# A nanobody interface on CutA

A tyrosine, set in a loop just after a proline, is the landmark of this site on the divalent-cation tolerance protein CutA from a candidate division SR1 bacterium. Helices lie to one side of it and strands bearing charged residues to the other. All structures and binding outcomes here are computational predictions, and none has been measured.

Target sequence: MKILLTTYPNEAVKLRQLLTTLLKKKLIACANVMNYGKSYFLREGKIAKEEEKIILMKFPAAKEQELMSLIKELHPYDIPELIVLKPESIDNDYLKRGKEVTSE

Starting nanobody (VHH): EVQLVESGGGLVQPGGSLRLSCTASGMTFKKVAMGWYRQAPGNQRELAATILTEVLIEYADSVKGRFTISRDKNTVYLQMNSLKPEDTAVYYCHLKHFRHRGEDLHYWGQGTQVTVSS

Modelled complex:
């Protein structure tokens, strides 16, 4: 199991549709949506701040290429933030559940 | 420069149908949401329908089941069926480019009048 970190604009309906598509295709086991994310970054040499949704998706490693391809197609940004994280360890019972819900 | 050209408005009786179209040109970015907002006299402009992809579509509750949005490349269509007098408004084509860590870009058409009246 791996984790995909992405951000998403404040577009709740479109986000729900995206996540529903990924869940129905069994590409992800679940998604956590953090609705009140704030991002800090430099813009023209000054600190800027923007609100956005922060999303963690748990997915089977074998489906990484298919998941990334579909997210790139469906995500509203031309260049979305897509960061894959590999957990050092996962609880055995949780790992078994994640594999079951993403099995064909 | 991004330009939006609308067509298809007009006068129709209640229960009738109209099809709006809007073509975008002059874009340098790939992904955009396209759709329509509408504004009746004395009201705020409100979303009617928007499409990003064939699976990412949003309708206002007041038009669900009667309006269908579709898209072919840079042209977006709004099929309006079972029209009611409350659908009377100026319909503005809208194009939105989502910018990661920047303001989204919004572009508007000139508007086309839709009038539903006996």
């Amino acid at each position: 199991m791996k984790i995909l970190l992405t951000t998403y604009p404040n577009e709740a309906v479109k986000l729900r549709q995206l996540l529903t598509t990924l869940l129905k295709k069994k590409l992800i086991a679940c998604a956590n949506v953090m609705n009140y994310g704030k991002s800090y970054f430099l813009r023209e040499g000054k600190i800027a701040k923007e609100e956005e949704k922060i999303i963690l998706m748990k997915f089977p490693a074998a489906k990484e290429q298919e998941l990334m391809s579909l997210i790139k197609e469906l995500h509203p940004y031309d260049i979305p933030e897509l960061i894959v994280l590999k957990p050092e360890s996962i609880d055995n019972d949780y790992l078994k559940r994640g594999k079951e819900v993403t099995s064909e | 420069e991004v330009q939006l050209v609308e067509s298809g408005g007009g006068l129709v009786q209640p229960g009738g149908s109209l099809r709006l179209s809007c073509t975008a040109s002059g874009m340098t970015f790939k992904k955009v949401a396209m759709g329509w907002y509408r504004q009746a006299p004395g009201n705020q402009r409100e979303l009617a329908a928007t499409i990003l992809t064939e699976v990412l579509i949003e309708y206002a509750d007041s038009v669900k089941g009667r309006f269908t949005i579709s898209r072919d490349k840079n042209t977006v269509y709004l099929q309006m069926n079972s029209l009611k007098p409350e659908d009377t408004a100026v319909y503005y084509c809208h194009l939105k480019h989502f910018r990661h860590r920047g303001e989204d870009l919004h572009y508007w058409g000139q508007g086309t009048q839709v009038t539903v009246s006996s």

Numbering runs sequentially along each chain, not by an antibody scheme. Substitutions are always in the nanobody, and each mutant is made from and compared with the template, the best design so far.

## Contacts across the three binding loops

The first mutant has leucine in place of Phe29, phenylalanine in place of Ile57, alanine in place of Gly102 and phenylalanine in place of Glu103. The backbones of Ile57 and Gly102 hydrogen-bond to target Gln17 and Glu50, respectively; the other two residues only graze CutA. The predicted result is parity, and the template stays. Phe57 keeps the Gln17 bond, which needs no particular side chain, while Ala102 loses its bond.

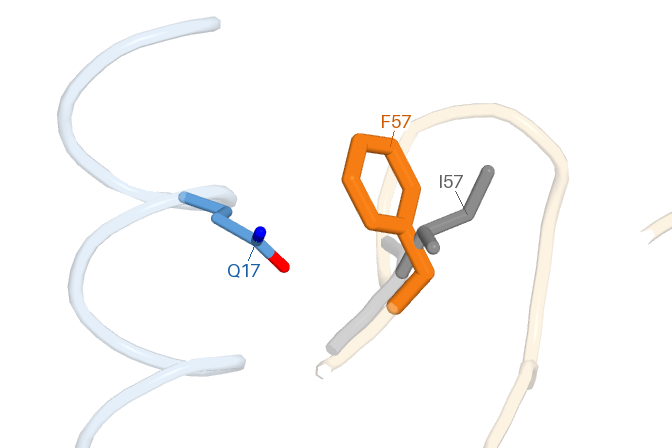
Phenylalanine in place of Ile57 near target Gln17, with the old side chain gray, the new one orange and target residues blue. In every panel, a dashed line is a polar contact in that particular model; only those that persist from model to model count as bonds in the text.

Next come leucine in place of Lys31, phenylalanine in place of Leu56 and tyrosine in place of Gly102. Lys31 hydrogen-bonds to the backbone of target Lys72, His75 and Tyr77, Leu56 packs against target Gln17, Leu18 and Leu74, and Gly102 bonds to target Glu50. This mutant is predicted to be a far worse binder, with no reliable placement on CutA. Leucine lacks the amino group that lysine offers to backbone carbonyls, one plausible cause.

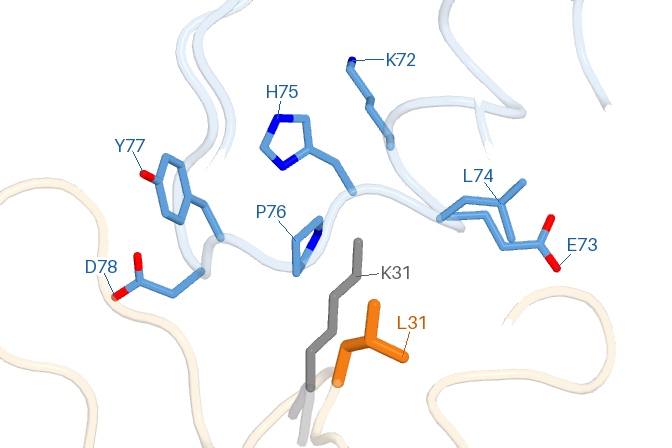
Leucine in place of Lys31 beside target residues Lys72 to Asp78.

Another mutant has asparagine in place of Lys30, tryptophan in place of Leu56, asparagine in place of Glu58 and methionine in place of Phe98. Besides the Leu56 patch, this involves Lys30's backbone bond to target Asp78, Glu58's salt bridge to target Lys14, and Phe98's packing against target Pro9, Glu11, Pro76 and Tyr77. Predicted binding declines. No dependable complex emerges, so the cause is unresolved.

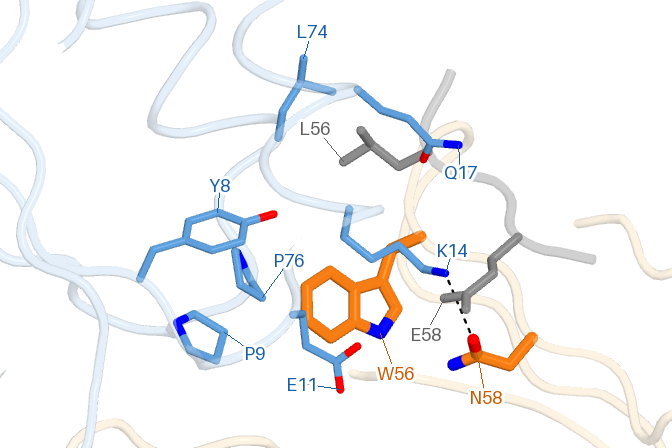
Tryptophan in place of Leu56 and asparagine in place of Glu58, near target Glu11, Lys14, Gln17 and Leu74.

Leucine in place of the peripheral Phe29 is then combined with valine in place of Glu58 and histidine in place of Arg101. Glu58 pairs with target Lys14, and Arg101 with target Glu52 and Glu81. The computed result is a large loss, with an uncertain binding position. Removing salt bridges on both sides of the site may be responsible.

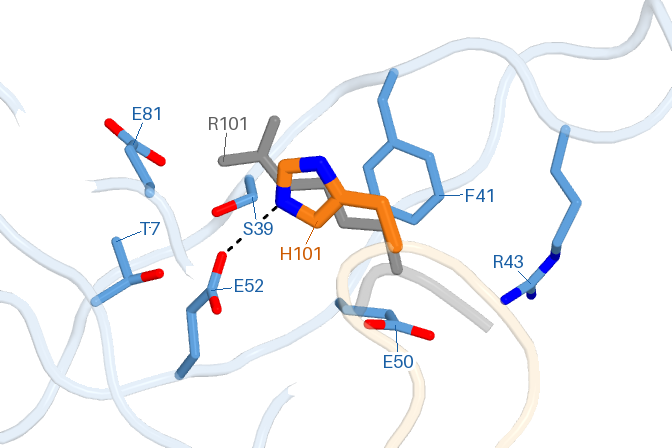
Histidine in place of Arg101 near target Phe41, Glu52 and Glu81.

The following mutant has tryptophan in place of Lys30, serine in place of Val55, tyrosine in place of Leu56 and glutamate in place of His100. Lys30 bonds to target Asp78, Val55 and Leu56 cover target Leu74, and His100 contacts target Thr7 and Tyr77. It is predicted to bind far worse and adopts no convincing pose. Glutamate may be repelled by the target's nearby acids, although the other substitutions could also contribute.

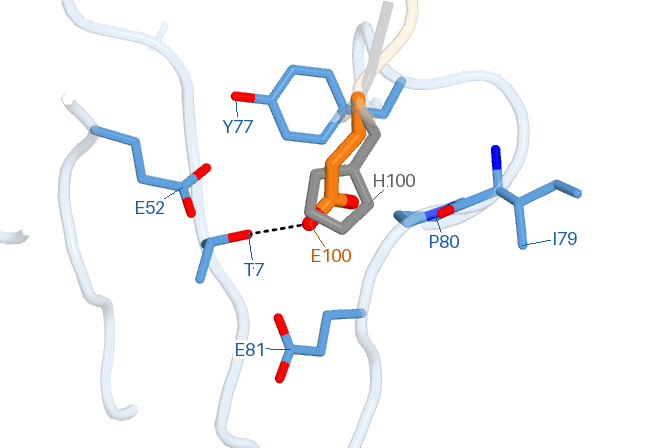
Glutamate in place of His100 near target Thr7, Glu52, Tyr77 and Glu81.

## CDR2 and neighboring CDR3 positions

Valine in place of Leu56 changes the side chain lying against target Gln17, Leu18 and Leu74. Predicted binding improves, and this becomes the template. Val56 packs against target Lys14, which the nanobody's Phe98 now also reaches. A smaller side chain may let the surfaces settle together, consistent with the losses in mutants carrying aromatics here.

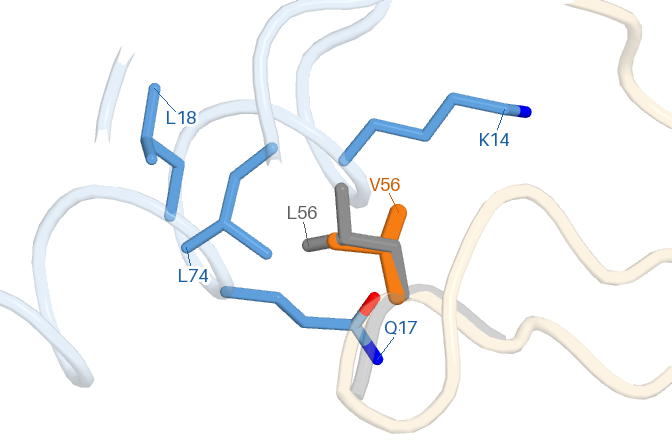
Valine in place of Leu56 among target Lys14, Gln17, Leu18 and Leu74.

Tyrosine in place of Ile57, phenylalanine in place of Arg99 and methionine in place of Arg101 come together. Ile57 bonds to target Gln17, Arg99 brushes target Tyr77, and Arg101 engages the target's strands and acids. The prediction is a large loss, without a trustworthy pose. Methionine cannot make salt bridges, which may matter when nothing else supplies them.

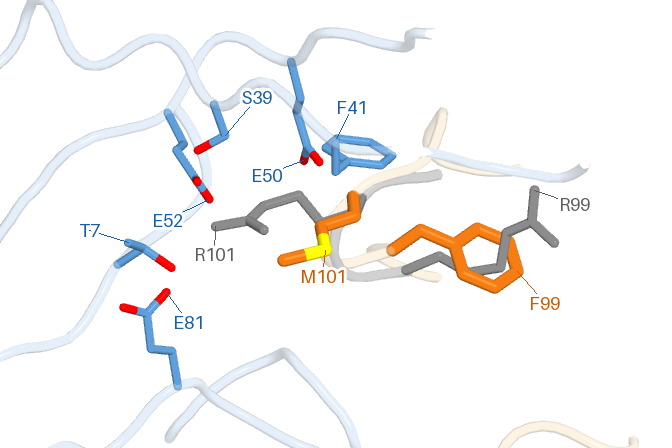
Methionine in place of Arg101 and phenylalanine in place of Arg99, with target Phe41, Glu52 and Glu81.

The next mutant has asparagine in place of Thr53, lysine in place of Ile57, tyrosine in place of Arg99 and arginine in place of His100. Thr53 rests on target Leu74, Ile57 bonds to target Gln17, and Arg99 and His100 touch target Tyr77. It is predicted to be a better binder, and all four substitutions carry forward. Asn53 adds a hydrogen bond to the Leu74 backbone, Lys57 keeps the Gln17 bond, and Arg100 stays on Tyr77 but loses histidine's bond to target Thr7. Asparagine's new bond may help, but its contribution is not isolated.

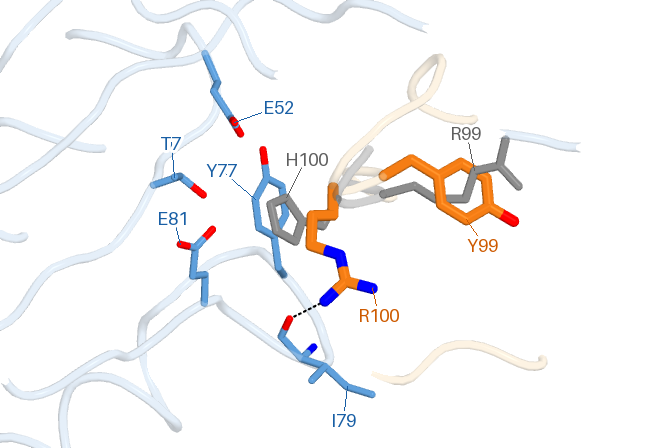
Arginine in place of His100 and tyrosine in place of Arg99, with target Thr7, Glu52, Tyr77 and Glu81.

## The target's strands and its Lys14 helix

One mutant has isoleucine in place of Phe98, glutamine in place of Tyr99, tyrosine in place of Arg101 and aspartate in place of Gly102. Phe98 spans target Pro9, Glu11, Lys14, Pro76 and Tyr77, Arg101 pairs with target Glu52 and Glu81, and the others make only glancing contact. Predicted binding declines sharply. Ile98 retains only Pro9 and Tyr77, and Tyr101 makes no salt bridges. New pairings of Asp102 with target Arg43 and Arg100 with Glu52 apparently cannot compensate.

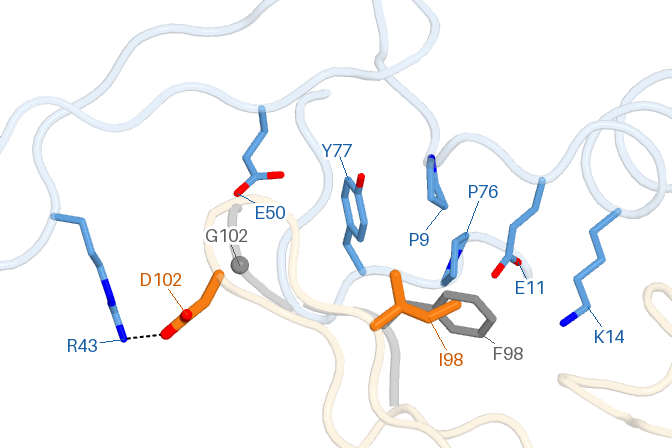
Isoleucine in place of Phe98 and aspartate in place of Gly102, with target Pro9, Arg43, Pro76 and Tyr77.

Tryptophan in place of Gly102 alters a residue that skims target Arg43 and Glu50. The computed result is a loss. Trp102 packs against Arg43 and the nanobody's Arg100 gains polar bonds, so the contacts do not explain it; the loop may accommodate bulk poorly.

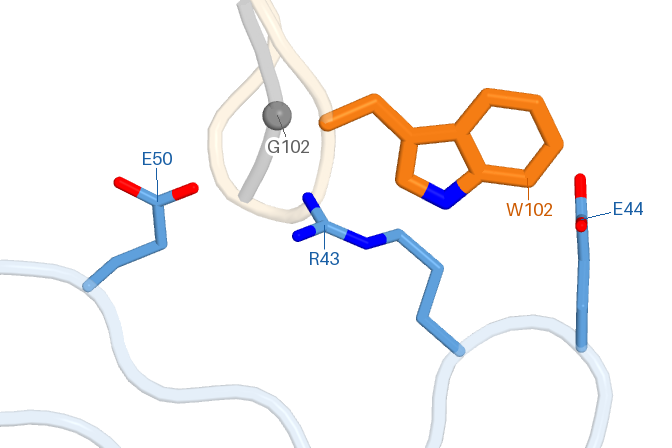
Tryptophan in place of Gly102 near target Arg43, Glu44 and Glu50.

Next are valine in place of Leu52, leucine in place of Lys57, phenylalanine in place of His97 and asparagine in place of Arg101. The original residues touch target Pro76, Gln17, Asp78 (faintly) and the strands, respectively. This mutant is predicted to bind far worse. Without a credible complex, no single substitution can be blamed.

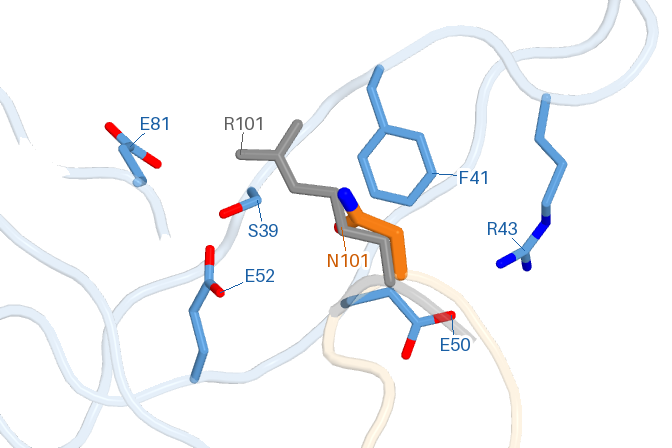
Asparagine in place of Arg101, overlaid on the earlier design's pose, near target Phe41, Glu52 and Glu81.

Threonine in place of Lys57 changes a residue that holds target Gln17 through its backbone. Predicted binding falls steeply, and the pose becomes unreliable. The contacts offer no explanation, since isoleucine, phenylalanine and lysine all support that bond.

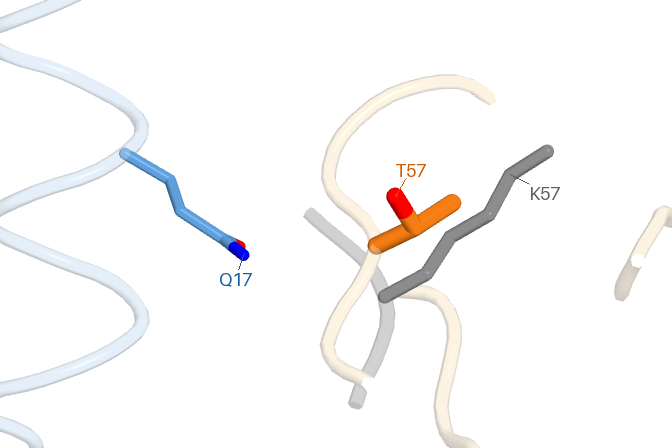
Threonine in place of Lys57 near target Gln17.

Arginine in place of Lys30, glutamate in place of Ala33 and glycine in place of Arg101 follow. Lys30 bonds to target Asp78, Ala33 has no stable contact, and Arg101 reaches target Phe41, Arg43, Glu52 and Glu81. The predicted result is a gain, and this becomes the template. Arg30 keeps the Asp78 bond, Glu33 takes over target Lys14 from the nanobody's Glu58, and the Gly101 backbone bonds to target Glu50. The nanobody's Arg100 now engages target Ser39, Phe41 and Glu52. Glycine may give it room to inherit Arg101's role, though the three substitutions are not tested separately.

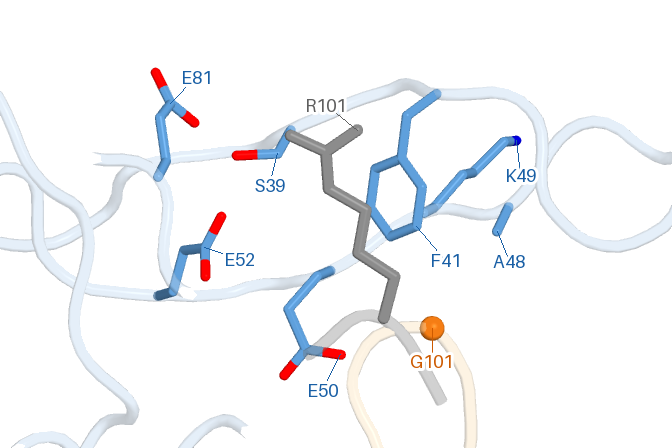
Glycine in place of Arg101 near target Ser39, Phe41, Glu50 and Glu52.

## Around the target's Leu74 to Tyr77 stretch

Tyrosine in place of Asn53 changes the residue bonded to the backbone of target Leu74. This mutant is predicted to be a far worse binder. Tyr53 packs against target Glu73 and Leu74 but loses the bond, and the nanobody's Val55 leaves target Thr21. The ring probably crowds a position suited to small polar residues.

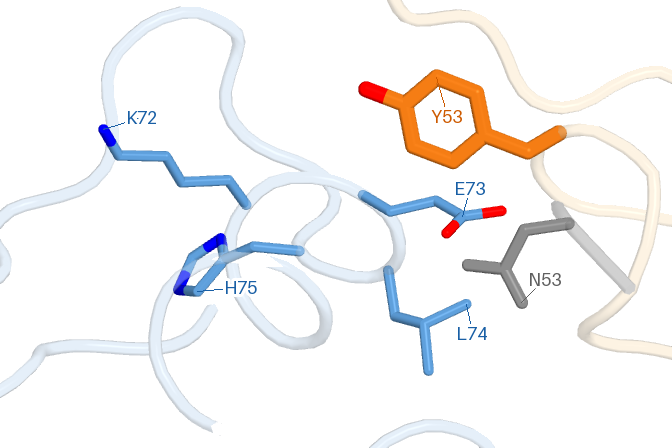
Tyrosine in place of Asn53 beside target Lys72, Glu73, Leu74 and His75.

Glutamate in place of Phe98 replaces the ring lying against target Pro9, Glu11, Lys14, Pro76 and Tyr77. Predicted binding declines sharply. Glu98 packs only against Pro9 and Tyr77 and brings its charge close to Glu11, so lost packing and repulsion probably combine.

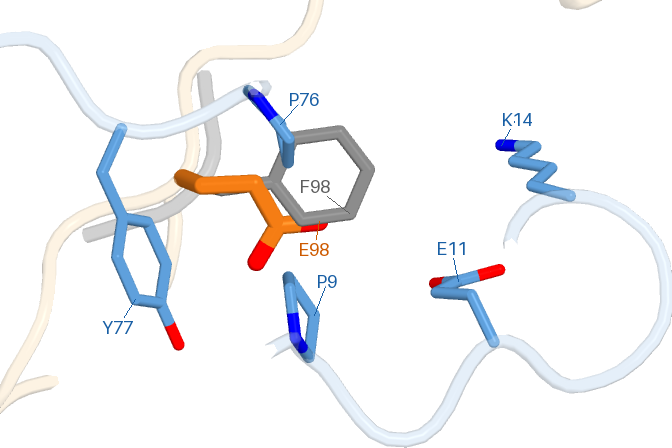
Glutamate in place of Phe98 among target Pro9, Glu11, Lys14, Pro76 and Tyr77.

Another mutant has phenylalanine in place of Leu52, tryptophan in place of Phe98 and aspartate in place of Tyr99. Leu52 and Phe98 share target Pro76, while Tyr99 lies on target Arg43. The computed result is a loss. Phe52 packs more widely, Trp98 hydrogen-bonds to target Glu11 and Asp99 pairs with Arg43, but the nanobody's Val55 loses target Thr21 and Leu74. The larger rings may displace CDR2.

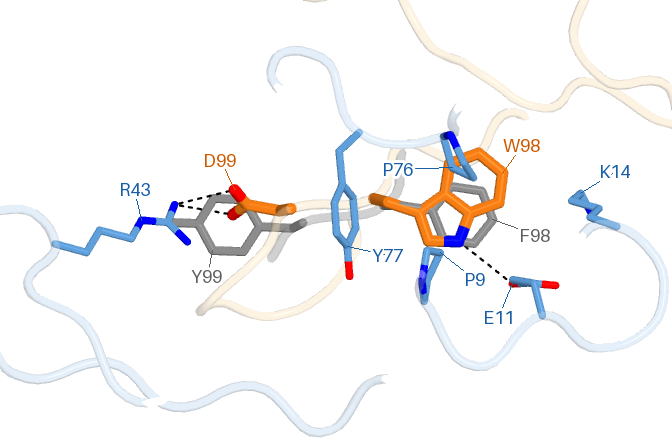
Tryptophan in place of Phe98 and aspartate in place of Tyr99, with target Glu11, Arg43, Pro76 and Tyr77.

Serine in place of Glu33, threonine in place of Asn53, arginine in place of Tyr99 and leucine in place of Gly101 alter contacts with target Lys14, Leu74, Arg43 and Glu50, respectively. This mutant is predicted to bind far worse. Ser33 makes no salt bridge, Thr53 loses the backbone bond and Arg99 leaves Arg43. Leu101 occupies target Phe41 at the expense of the nanobody's Arg100. These losses probably add up.

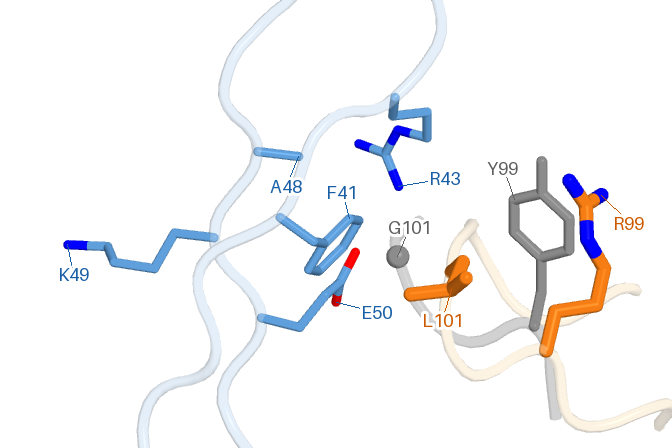
Leucine in place of Gly101 and arginine in place of Tyr99, with target Phe41, Arg43 and Glu50.

## What the predictions favor

The best design carries Arg30, Glu33, Asn53, Val56, Lys57, Tyr99, Arg100 and Gly101. It is predicted to bind far better than the starting nanobody, with a confidently modelled interface.

Final sequence: EVQLVESGGGLVQPGGSLRLSCTASGMTFRKVEMGWYRQAPGNQRELAATILNEVVKEYADSVKGRFTISRDKNTVYLQMNSLKPEDTAVYYCHLKHFYRGGEDLHYWGQGTQVTVSS

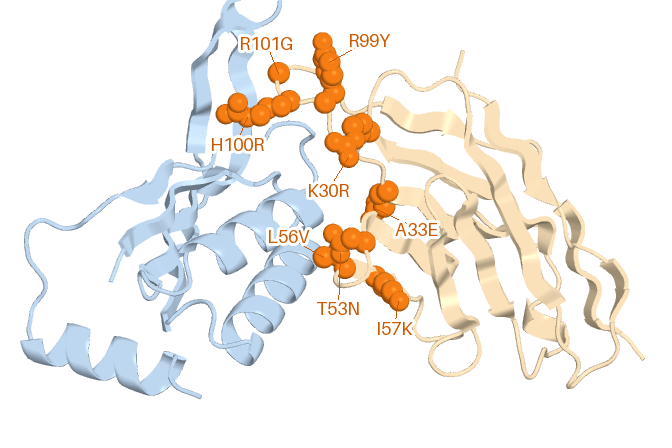
The final complex, with the target pale blue, the nanobody pale orange and side chains that differ from the start as orange spheres.

At the target's Leu74 to Asp78 stretch, the predictions favor hydrogen-bond donors directed at the backbone, supplied by the nanobody's Lys31 and Asn53, and phenylalanine at nanobody position 98 against the prolines and tyrosine. The helices suit compact hydrophobic residues at nanobody positions 55 and 56. Target Lys14 and Glu11 find opposite charges in the nanobody's Glu33 and Lys96. Every improved design offers the strands a CDR3 arginine, in the best case Arg100 between Tyr99 and Gly101.

The clearest things to avoid in the nanobody are tyrosine at 53, threonine at 57, glutamate at 98 and tryptophan at 102, each of which lowers predicted binding on its own. Aromatics at 56 and the loss of Lys31 also look unfavorable, though they appear only alongside other substitutions.